# Binder variants against a GCN5-related N-acetyltransferase from Actinomycetes

Target sequence: MEPVELAAGELRLRPWREDDADEVLVVQQDPEIRLWAGGVSSRDEAVALLRRLRGQEGRVSWAVTDTSSGALLGSVSVHSIRPAQGNAQIGYWTVPAARGRAVAARAVDAACRWAFATVPLERVELCHAVENAASGRVAGKAGFTLEGRLRRSYRYGDGVRHDELLWARLADDPAPDLGSRR

Starting binder sequence: SRKEEVRELSSLLEKAKRSDKFSDSELKQFSALFEVAKKAVENDENVDIYAGMDHDERRELIDLANRARA

Backbone model:
């Protein structure tokens, strides 16, 4: 299902387009993105990925852009949607230049609010490697509650199975106040 | 081997189709991601079966496969 656009303060969450492929390829050569989020290695792979993201069952994905400039700042996806259980997971990445601007936390919050209201979901989960401390800060700012540590639960881009922290946000949790810049 | 991994995924997908534990949407997700993995290995038998997938797709495929095993 193609997502509707969402506004999140200075951010615009929009559907991916095939003409995003060159920029996605460039951004996904970043070592941190390749390590923690995976990535494509060719333009053909980027085009194929973006085509899947527009129509993939059980997933809704947004390009995160700066509203005023249109610049790509990152990605957020609600995936592994299980309607009968009311559950999903959330993943994201940010371009290096956008880090430290609360871009990820704002995008994750906006996607969660949409998912709780629209699908609807009752619970959204976020996992990150323990070593990826920045993702823990994103989860906290986006209103997630830490629930546990999963031992060697996922193999990342370095070929190593890392311990992960599991966070969750419930539909009836207090929404975070991330504020808007005016 | 990578070809053995693809054969295992294929078997799990068929098991999932026979099960009443998966929705039509979940079977479509599983099938679509299986085809990405199969194509990756067909193009280069030495690549990771998850080549061309992002983290979220890979995590979804692993989760669906694990549910089918259980």
């Amino acid at each position: 299902m193609e997502p509707v656009e969402l506004a999140a303060g200075e951010l615009r969450l929009r559907p991916w387009r095939e003409d995003d492929a060159d920029e996605v390829l460039v951004v996904q050569q970043d070592p941190e993105i390749r390590l923690w989020a995976g990535g494509v290695s060719s333009r053909d792979e980027a085009v194929a990925l973006l085509r899947r993201l527009r129509g993939q069952e059980g997933r809704v994905s947004w390009a995160v852009t700066d509203t005023s400039s249109g610049a790509l700042l990152g990605s957020v996806s609600v995936h592994s949607i299980r309607p009968a259980q009311g559950n999903a997971q959330i993943g994201y990445w940010t371009v290096p230049a956008a880090r430290g601007r609360a871009v990820a936390a704002r995008a994750v919050d906006a996607a969660c609010r949409w998912a709780f209201a629209t699908v609807p979901l009752e619970r959204v989960e976020l996992c990150h490697a323990v070593e990826n401390a920045a993702s823990g800060r994103v989860a906290g700012k986006a209103g997630f509650t830490l629930e546990g540590r999963l031992r060697r639960s996922y193999r990342y881009g370095d070929g190593v199975r890392h311990d992960e922290l599991l966070w969750a946000r419930l539909a009836d949790d207090p929404a975070p106040d991330l504020g808007s810049r005016r | 081997s990578r070809k053995e991994e693809v054969r295992e995924l294929s078997s799990l997908l068929e098991k999932a189709k026979r099960s009443d534990k998966f929705s039509d949407s979940e079977l479509k997700q599983f099938s679509a991601l299986f085809e990405v993995a199969k194509k990756a290995v067909e193009n280069d038998e030495n690549v990771d079966i998850y080549a061309g997938m992002d983290h979220d797709e890979r995590r979804e495929l692993i989760d669906l496969a694990n549910r089918a095993r259980a």

All structures and binding changes here are computed predictions, not laboratory measurements.

## The second and third helices and the loop between them

The first variant combines K28F and R59Y. In the binder, Lys28 lies against target Glu57 from helix 2, while Arg59, in helix 3, rests on target His79 and Tyr154, hydrogen-bonds to Tyr156 and forms a salt bridge with Glu164. This variant's predicted grip on the target is far looser than before, and the starting design remains the parent sequence. No reliable bound arrangement emerges. Losing positive charge beside target glutamates may be the cause, but the replacements cannot be judged separately.

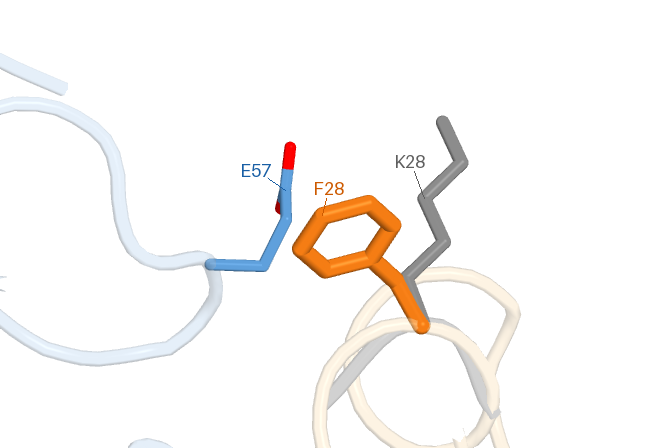
K28F near target Glu57, with the variant overlaid on the parent's pose, the old side chain gray, the new one orange and target residues blue. The close-ups each come from a single predicted structure, whose polar contacts are dashed; some don't hold up in repeat predictions, and the text doesn't count them.

Next comes A51K, in the binder's loop, where alanine only grazes target Glu45. The predicted effect is a tighter hold, and this variant becomes the parent sequence. Lysine lies along Glu45 and forms a salt bridge with it, probably helping by reaching a charge that alanine cannot use.

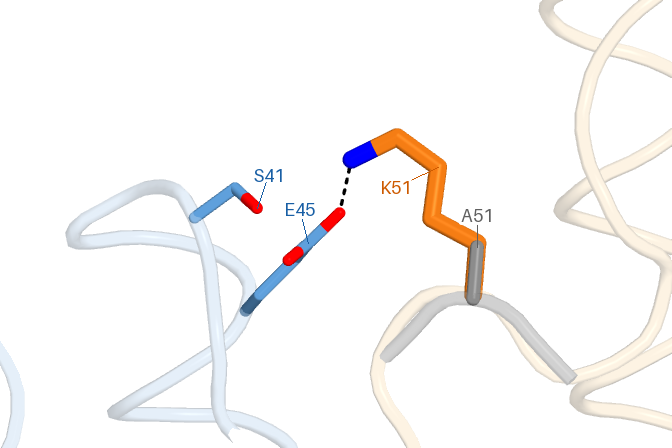
A51K with target Ser41 and Glu45.

R67Y replaces a helix 3 arginine that sits near the like charge of target Arg82. If the binder takes on this replacement, its engagement is predicted to be preserved, and the parent sequence stays. Tyrosine makes only glancing contact with Arg82, so the apparent repulsion may cost little.

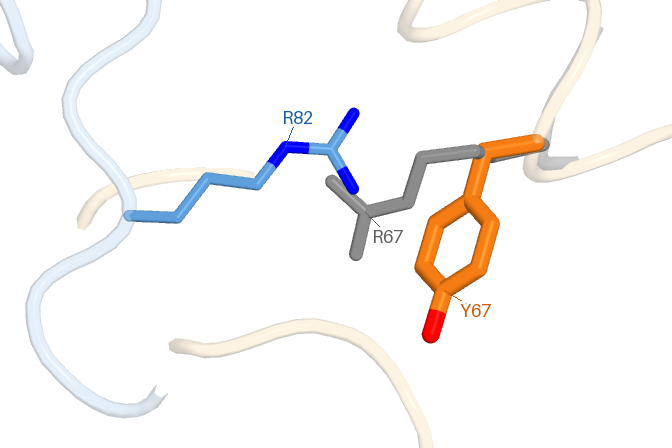
R67Y with target Arg82.

E57Q neutralizes binder Glu57 in helix 3, which forms a salt bridge with target Arg52 and both touches and hydrogen-bonds to target Gln56. The variant's modelled grip is looser, so it is set aside. Glutamine hydrogen-bonds to both partners but cannot form the salt bridge, and binder Asp54 and Asp56 lose theirs with target Arg59. Negative charge seems to matter between these target arginines.

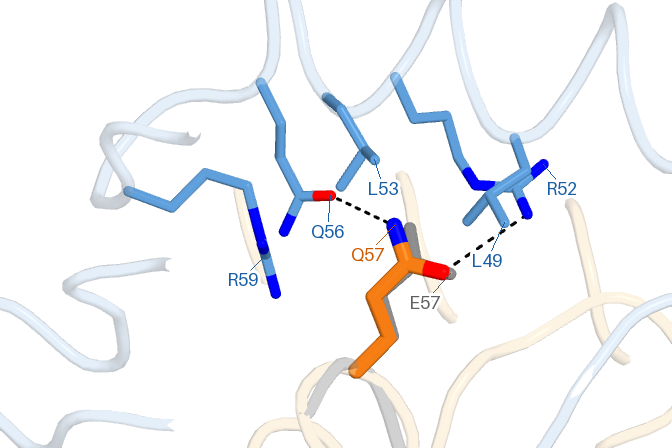
E57Q with target Leu49, Arg52, Leu53, Gln56 and Arg59.

R67E reverses the charge of binder Arg67, the neighbor of target Arg82. The computed hold is neither tighter nor looser, leaving the parent sequence unchanged. Glutamate finds no lasting partner, which suggests that an opposite charge gains little this far out on the helix.

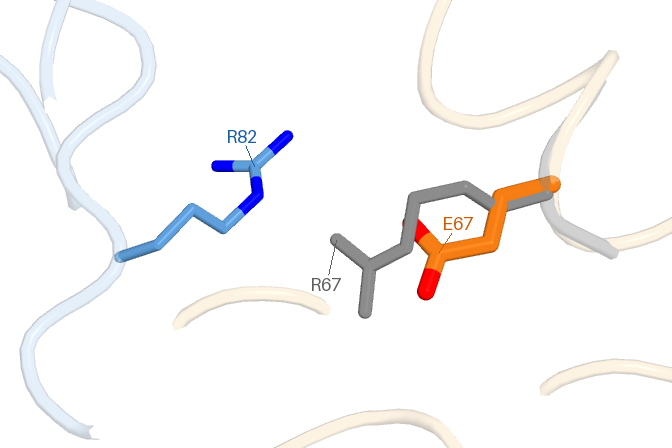
R67E with target Arg82.

R59L removes the binder arginine that links target Tyr156 and Glu164 while resting on His79 and Tyr154. With this replacement, engagement is expected to be severely impaired, and the variant is dropped. Leucine still touches His79 and Tyr154, but the hydrogen bond and salt bridge vanish, as does binder His55's bond to the target Trp36 backbone. New bonds from binder Glu60 and Asp63 do not make up for this. The site apparently needs arginine's charged tip as well as its bulk.

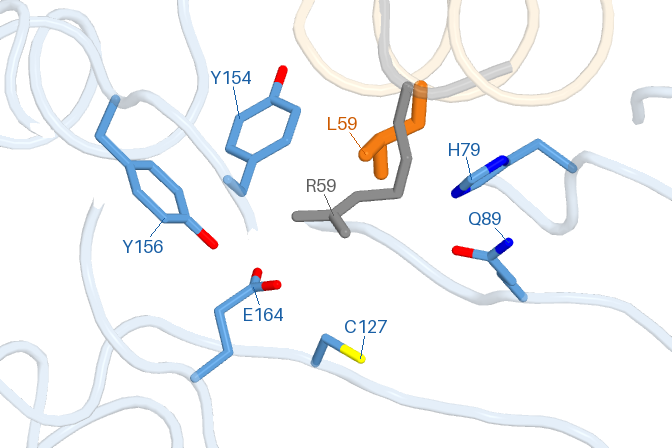
R59L with target His79, Gln89, Cys127, Tyr154, Tyr156 and Glu164.

## Contacts around the target's loops and strands

Q29N and E60T shorten two binder side chains. Gln29, in helix 2, touches target Gln56 and Glu57 and bonds to the Glu57 backbone; Glu60, in helix 3, lies against target Ser80 and pairs with Arg82. The variant's predicted grip is no tighter or looser than before, and neither replacement is kept. Asparagine retains the Glu57 contacts, while threonine hydrogen-bonds to target His79 and Ser80, perhaps offsetting the lost salt bridge.

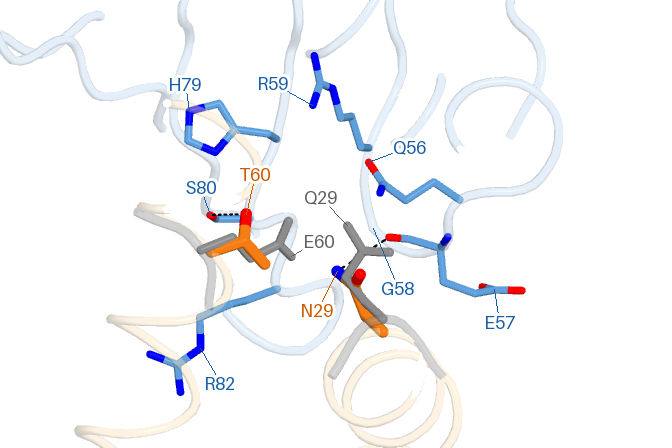
Q29N and E60T with target Gln56, Glu57, Gly58, Arg59, His79, Ser80 and Arg82.

R67S puts a small, neutral side chain in place of the binder arginine beside target Arg82. The modelled hold is about the same, so the parent sequence stands. Serine makes no consistent target contact, and binder Lys51 no longer lies snugly against target Glu45. Since aromatic, acidic and small residues all fare alike, position 67 probably contributes little.

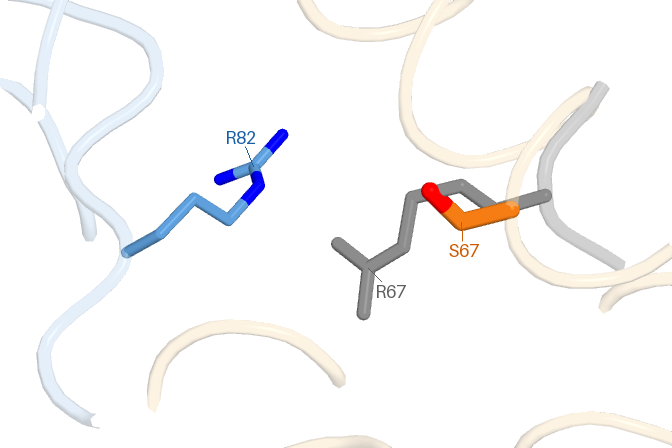
R67S with target Arg82.

H55Q and D56F alter the start of helix 3. Binder His55 bonds to the backbones of target Trp36 and Ala37 and touches Ala37, Gly38, Tyr154 and Tyr156. Binder Asp56 pairs with target Arg59 and hydrogen-bonds to His79. With both replacements, engagement is predicted to be enhanced, and this variant becomes the parent sequence. Glutamine keeps the backbone bond to Ala37 and hydrogen-bonds to Tyr154, while phenylalanine nestles against target Arg59, His79, Gly91 and Tyr92. Burying a ring here may be worth more than the salt bridge it displaces, though the gain belongs to the pair.

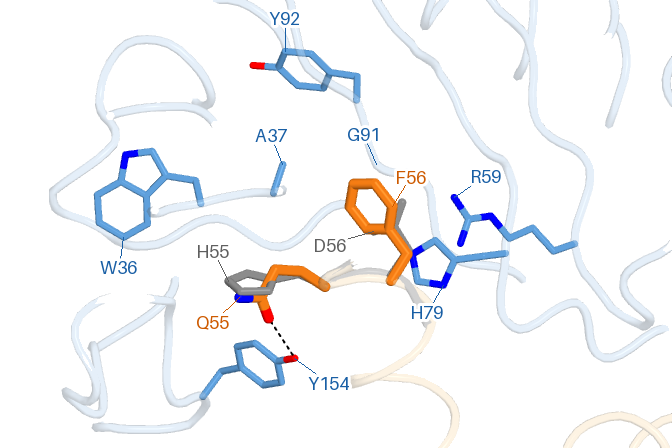
H55Q and D56F with target Trp36, Ala37, Arg59, His79, Gly91, Tyr92 and Tyr154.

F56N replaces that ring, and the accompanying E57D shortens the binder glutamate that engages target Arg52 and Gln56. The variant's computed grip is looser, and the parent sequence is retained. Asparagine touches target Arg59 and bonds to His79 but no longer reaches Gly91 or Tyr92. Aspartate keeps the bonds to Arg52 and Gln56 and adds a salt bridge to target Arg59. Poorer filling of the ring's site is a plausible cause, although the shorter acid may share responsibility.

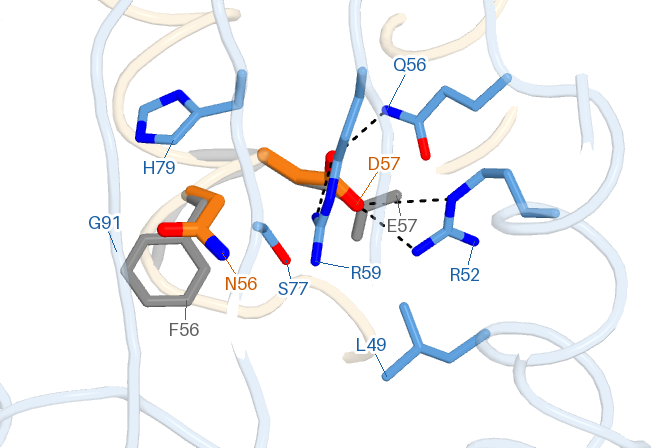
F56N and E57D with target Leu49, Arg52, Gln56, Arg59, Ser77, His79 and Gly91.

A32E is paired with E60T. Binder Ala32, in helix 2, has no persistent target contact, and binder Glu60 meets target Ser80 and Arg82. The predicted effect is a tighter hold, and both replacements enter the parent sequence. Glu32 hydrogen-bonds to the target Glu57 backbone, and Thr60 to target Ser80. Helix 2 also gains contacts: Ser25 with target Pro83, Lys28 with target Glu57 through a salt bridge, and Gln29 with the target Ile81 backbone. Better seating of this helix may explain the gain, but neither replacement is tested alone.

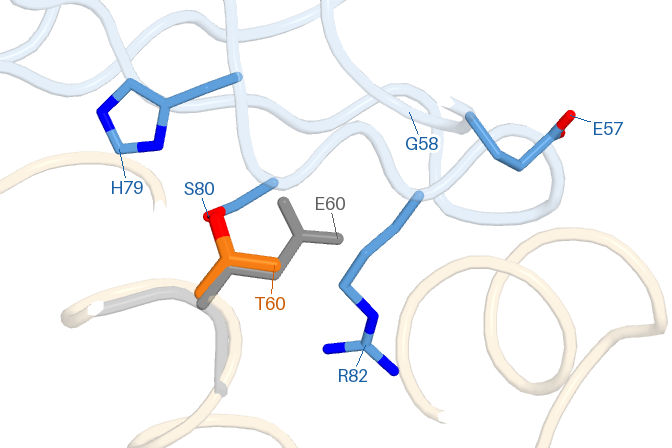
E60T with target Glu57, Gly58, His79, Ser80 and Arg82.

## The binder's loop and the face of helix 2

M53D replaces a loop methionine that just brushes target Gly38, Gly39 and Arg52. Engagement is expected to be greatly impaired, so the variant is discarded. It has no dependable bound pose, and methionine's faint contacts do not explain so large a loss.

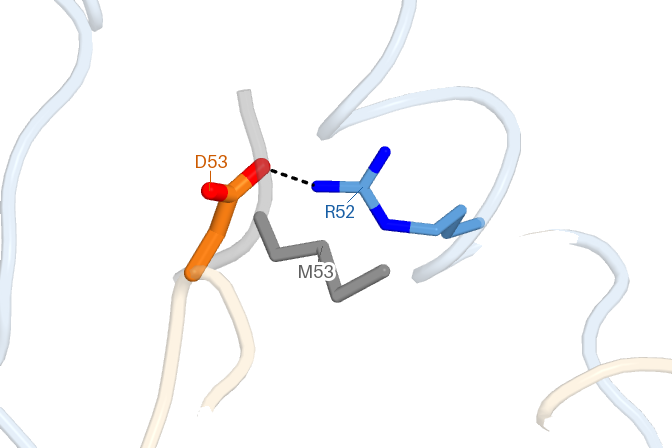
M53D with target Arg52.

E26W and K28Y put aromatic rings on helix 2, where binder Glu26 forms a salt bridge with target Arg82 and binder Lys28 forms one with target Glu57. The variant's predicted grip is much looser, and the parent sequence stays. Tryptophan finds no stable contact, while tyrosine merely leans on target Glu57. Losing these charge pairs probably hurts, though the share of each is unknown.

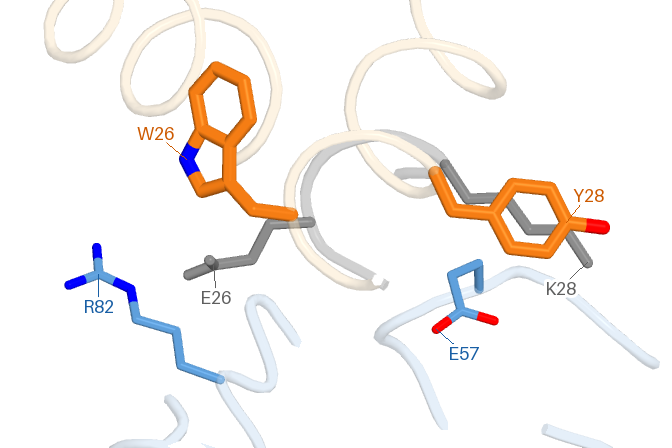
E26W and K28Y with target Glu57 and Arg82.

G52A and M53R change adjacent loop residues. Binder Gly52 bonds through its backbone to target Arg52, and Met53 lightly touches target Gly38, Gly39 and Arg52. The modelled hold is looser, and neither replacement is carried forward. Alanine loses the backbone bond. Arginine contacts target Gly39 and Val40 and pairs with Glu45, which binder Lys51 releases. The new salt bridge thus appears only to displace an existing one, and the loop may also depend on glycine's flexibility.

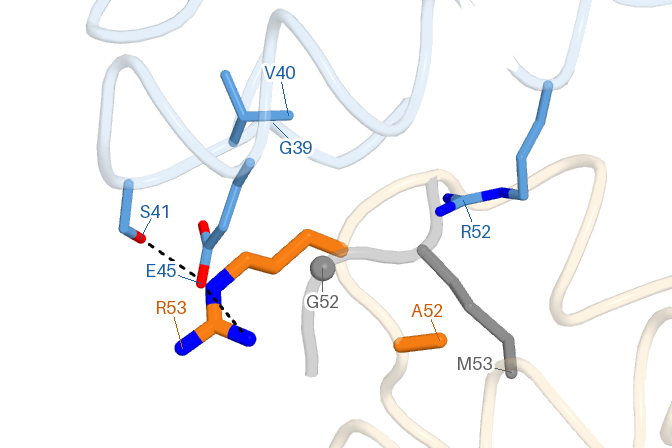
G52A and M53R with target Gly39, Val40, Ser41, Glu45 and Arg52.

Q29W enlarges binder Gln29, which touches target Glu57 and Gly58 and bonds to the Ile81 backbone. Engagement is predicted to be impaired, so the parent sequence is kept. Tryptophan lies against target Gln56 and Arg59 instead, and binder Ser25, Glu32 and Glu57 each lose a contact. The ring probably crowds a site better suited to an amide.

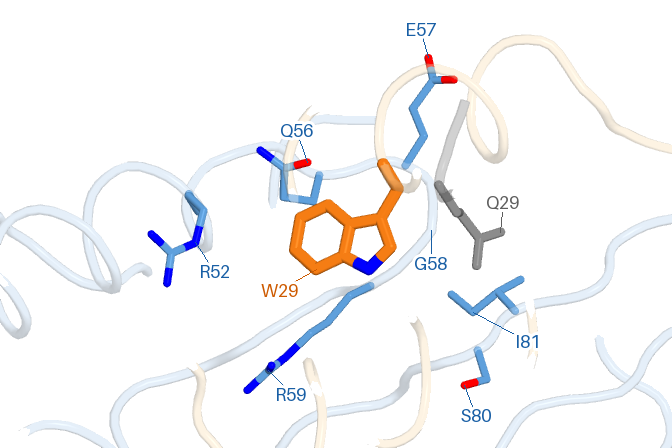
Q29W with target Arg52, Gln56, Glu57, Gly58, Arg59, Ser80 and Ile81.

## What the predictions favor

The best design carries A32E, A51K, H55Q, D56F and E60T. It has a confidently modelled interface and is predicted to bind far better than the starting design.

Final binder sequence: SRKEEVRELSSLLEKAKRSDKFSDSELKQFSELFEVAKKAVENDENVDIYKGMDQFERRTLIDLANRARA

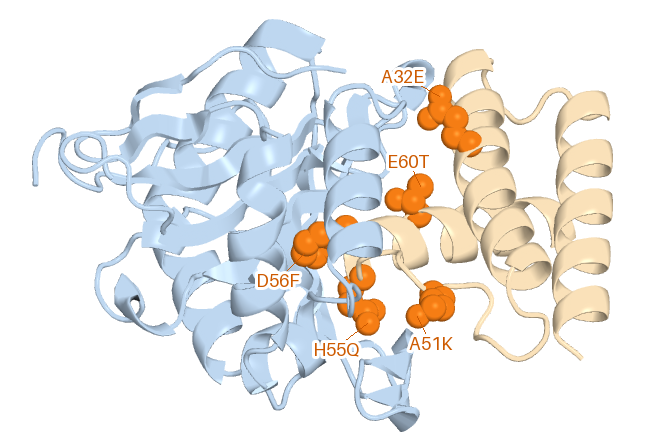
The final complex, with the target pale blue, the binder pale orange and side chains that differ from the start as orange spheres.

The predictions favor a helix 3 anchored by arginine at binder position 59, reaching target Tyr156 and Glu164, and by an acid at 57, facing target Arg52. Alongside these, they favor Gln55 paired with Phe56, whose ring lies against target Arg59, His79, Gly91 and Tyr92. The binder's loop does best with Lys51 opposite target Glu45 and with Gly52 and Met53 intact. Helix 2 suits polar side chains: Glu26 toward target Arg82, Lys28 toward target Glu57, an amide at 29, and Glu32 together with Thr60 on helix 3. Position 67 tolerates varied chemistry.

The predictions disfavor removing the charge at binder position 57 or 59, placing aspartate at 53, and putting aromatic rings on the polar face of helix 2.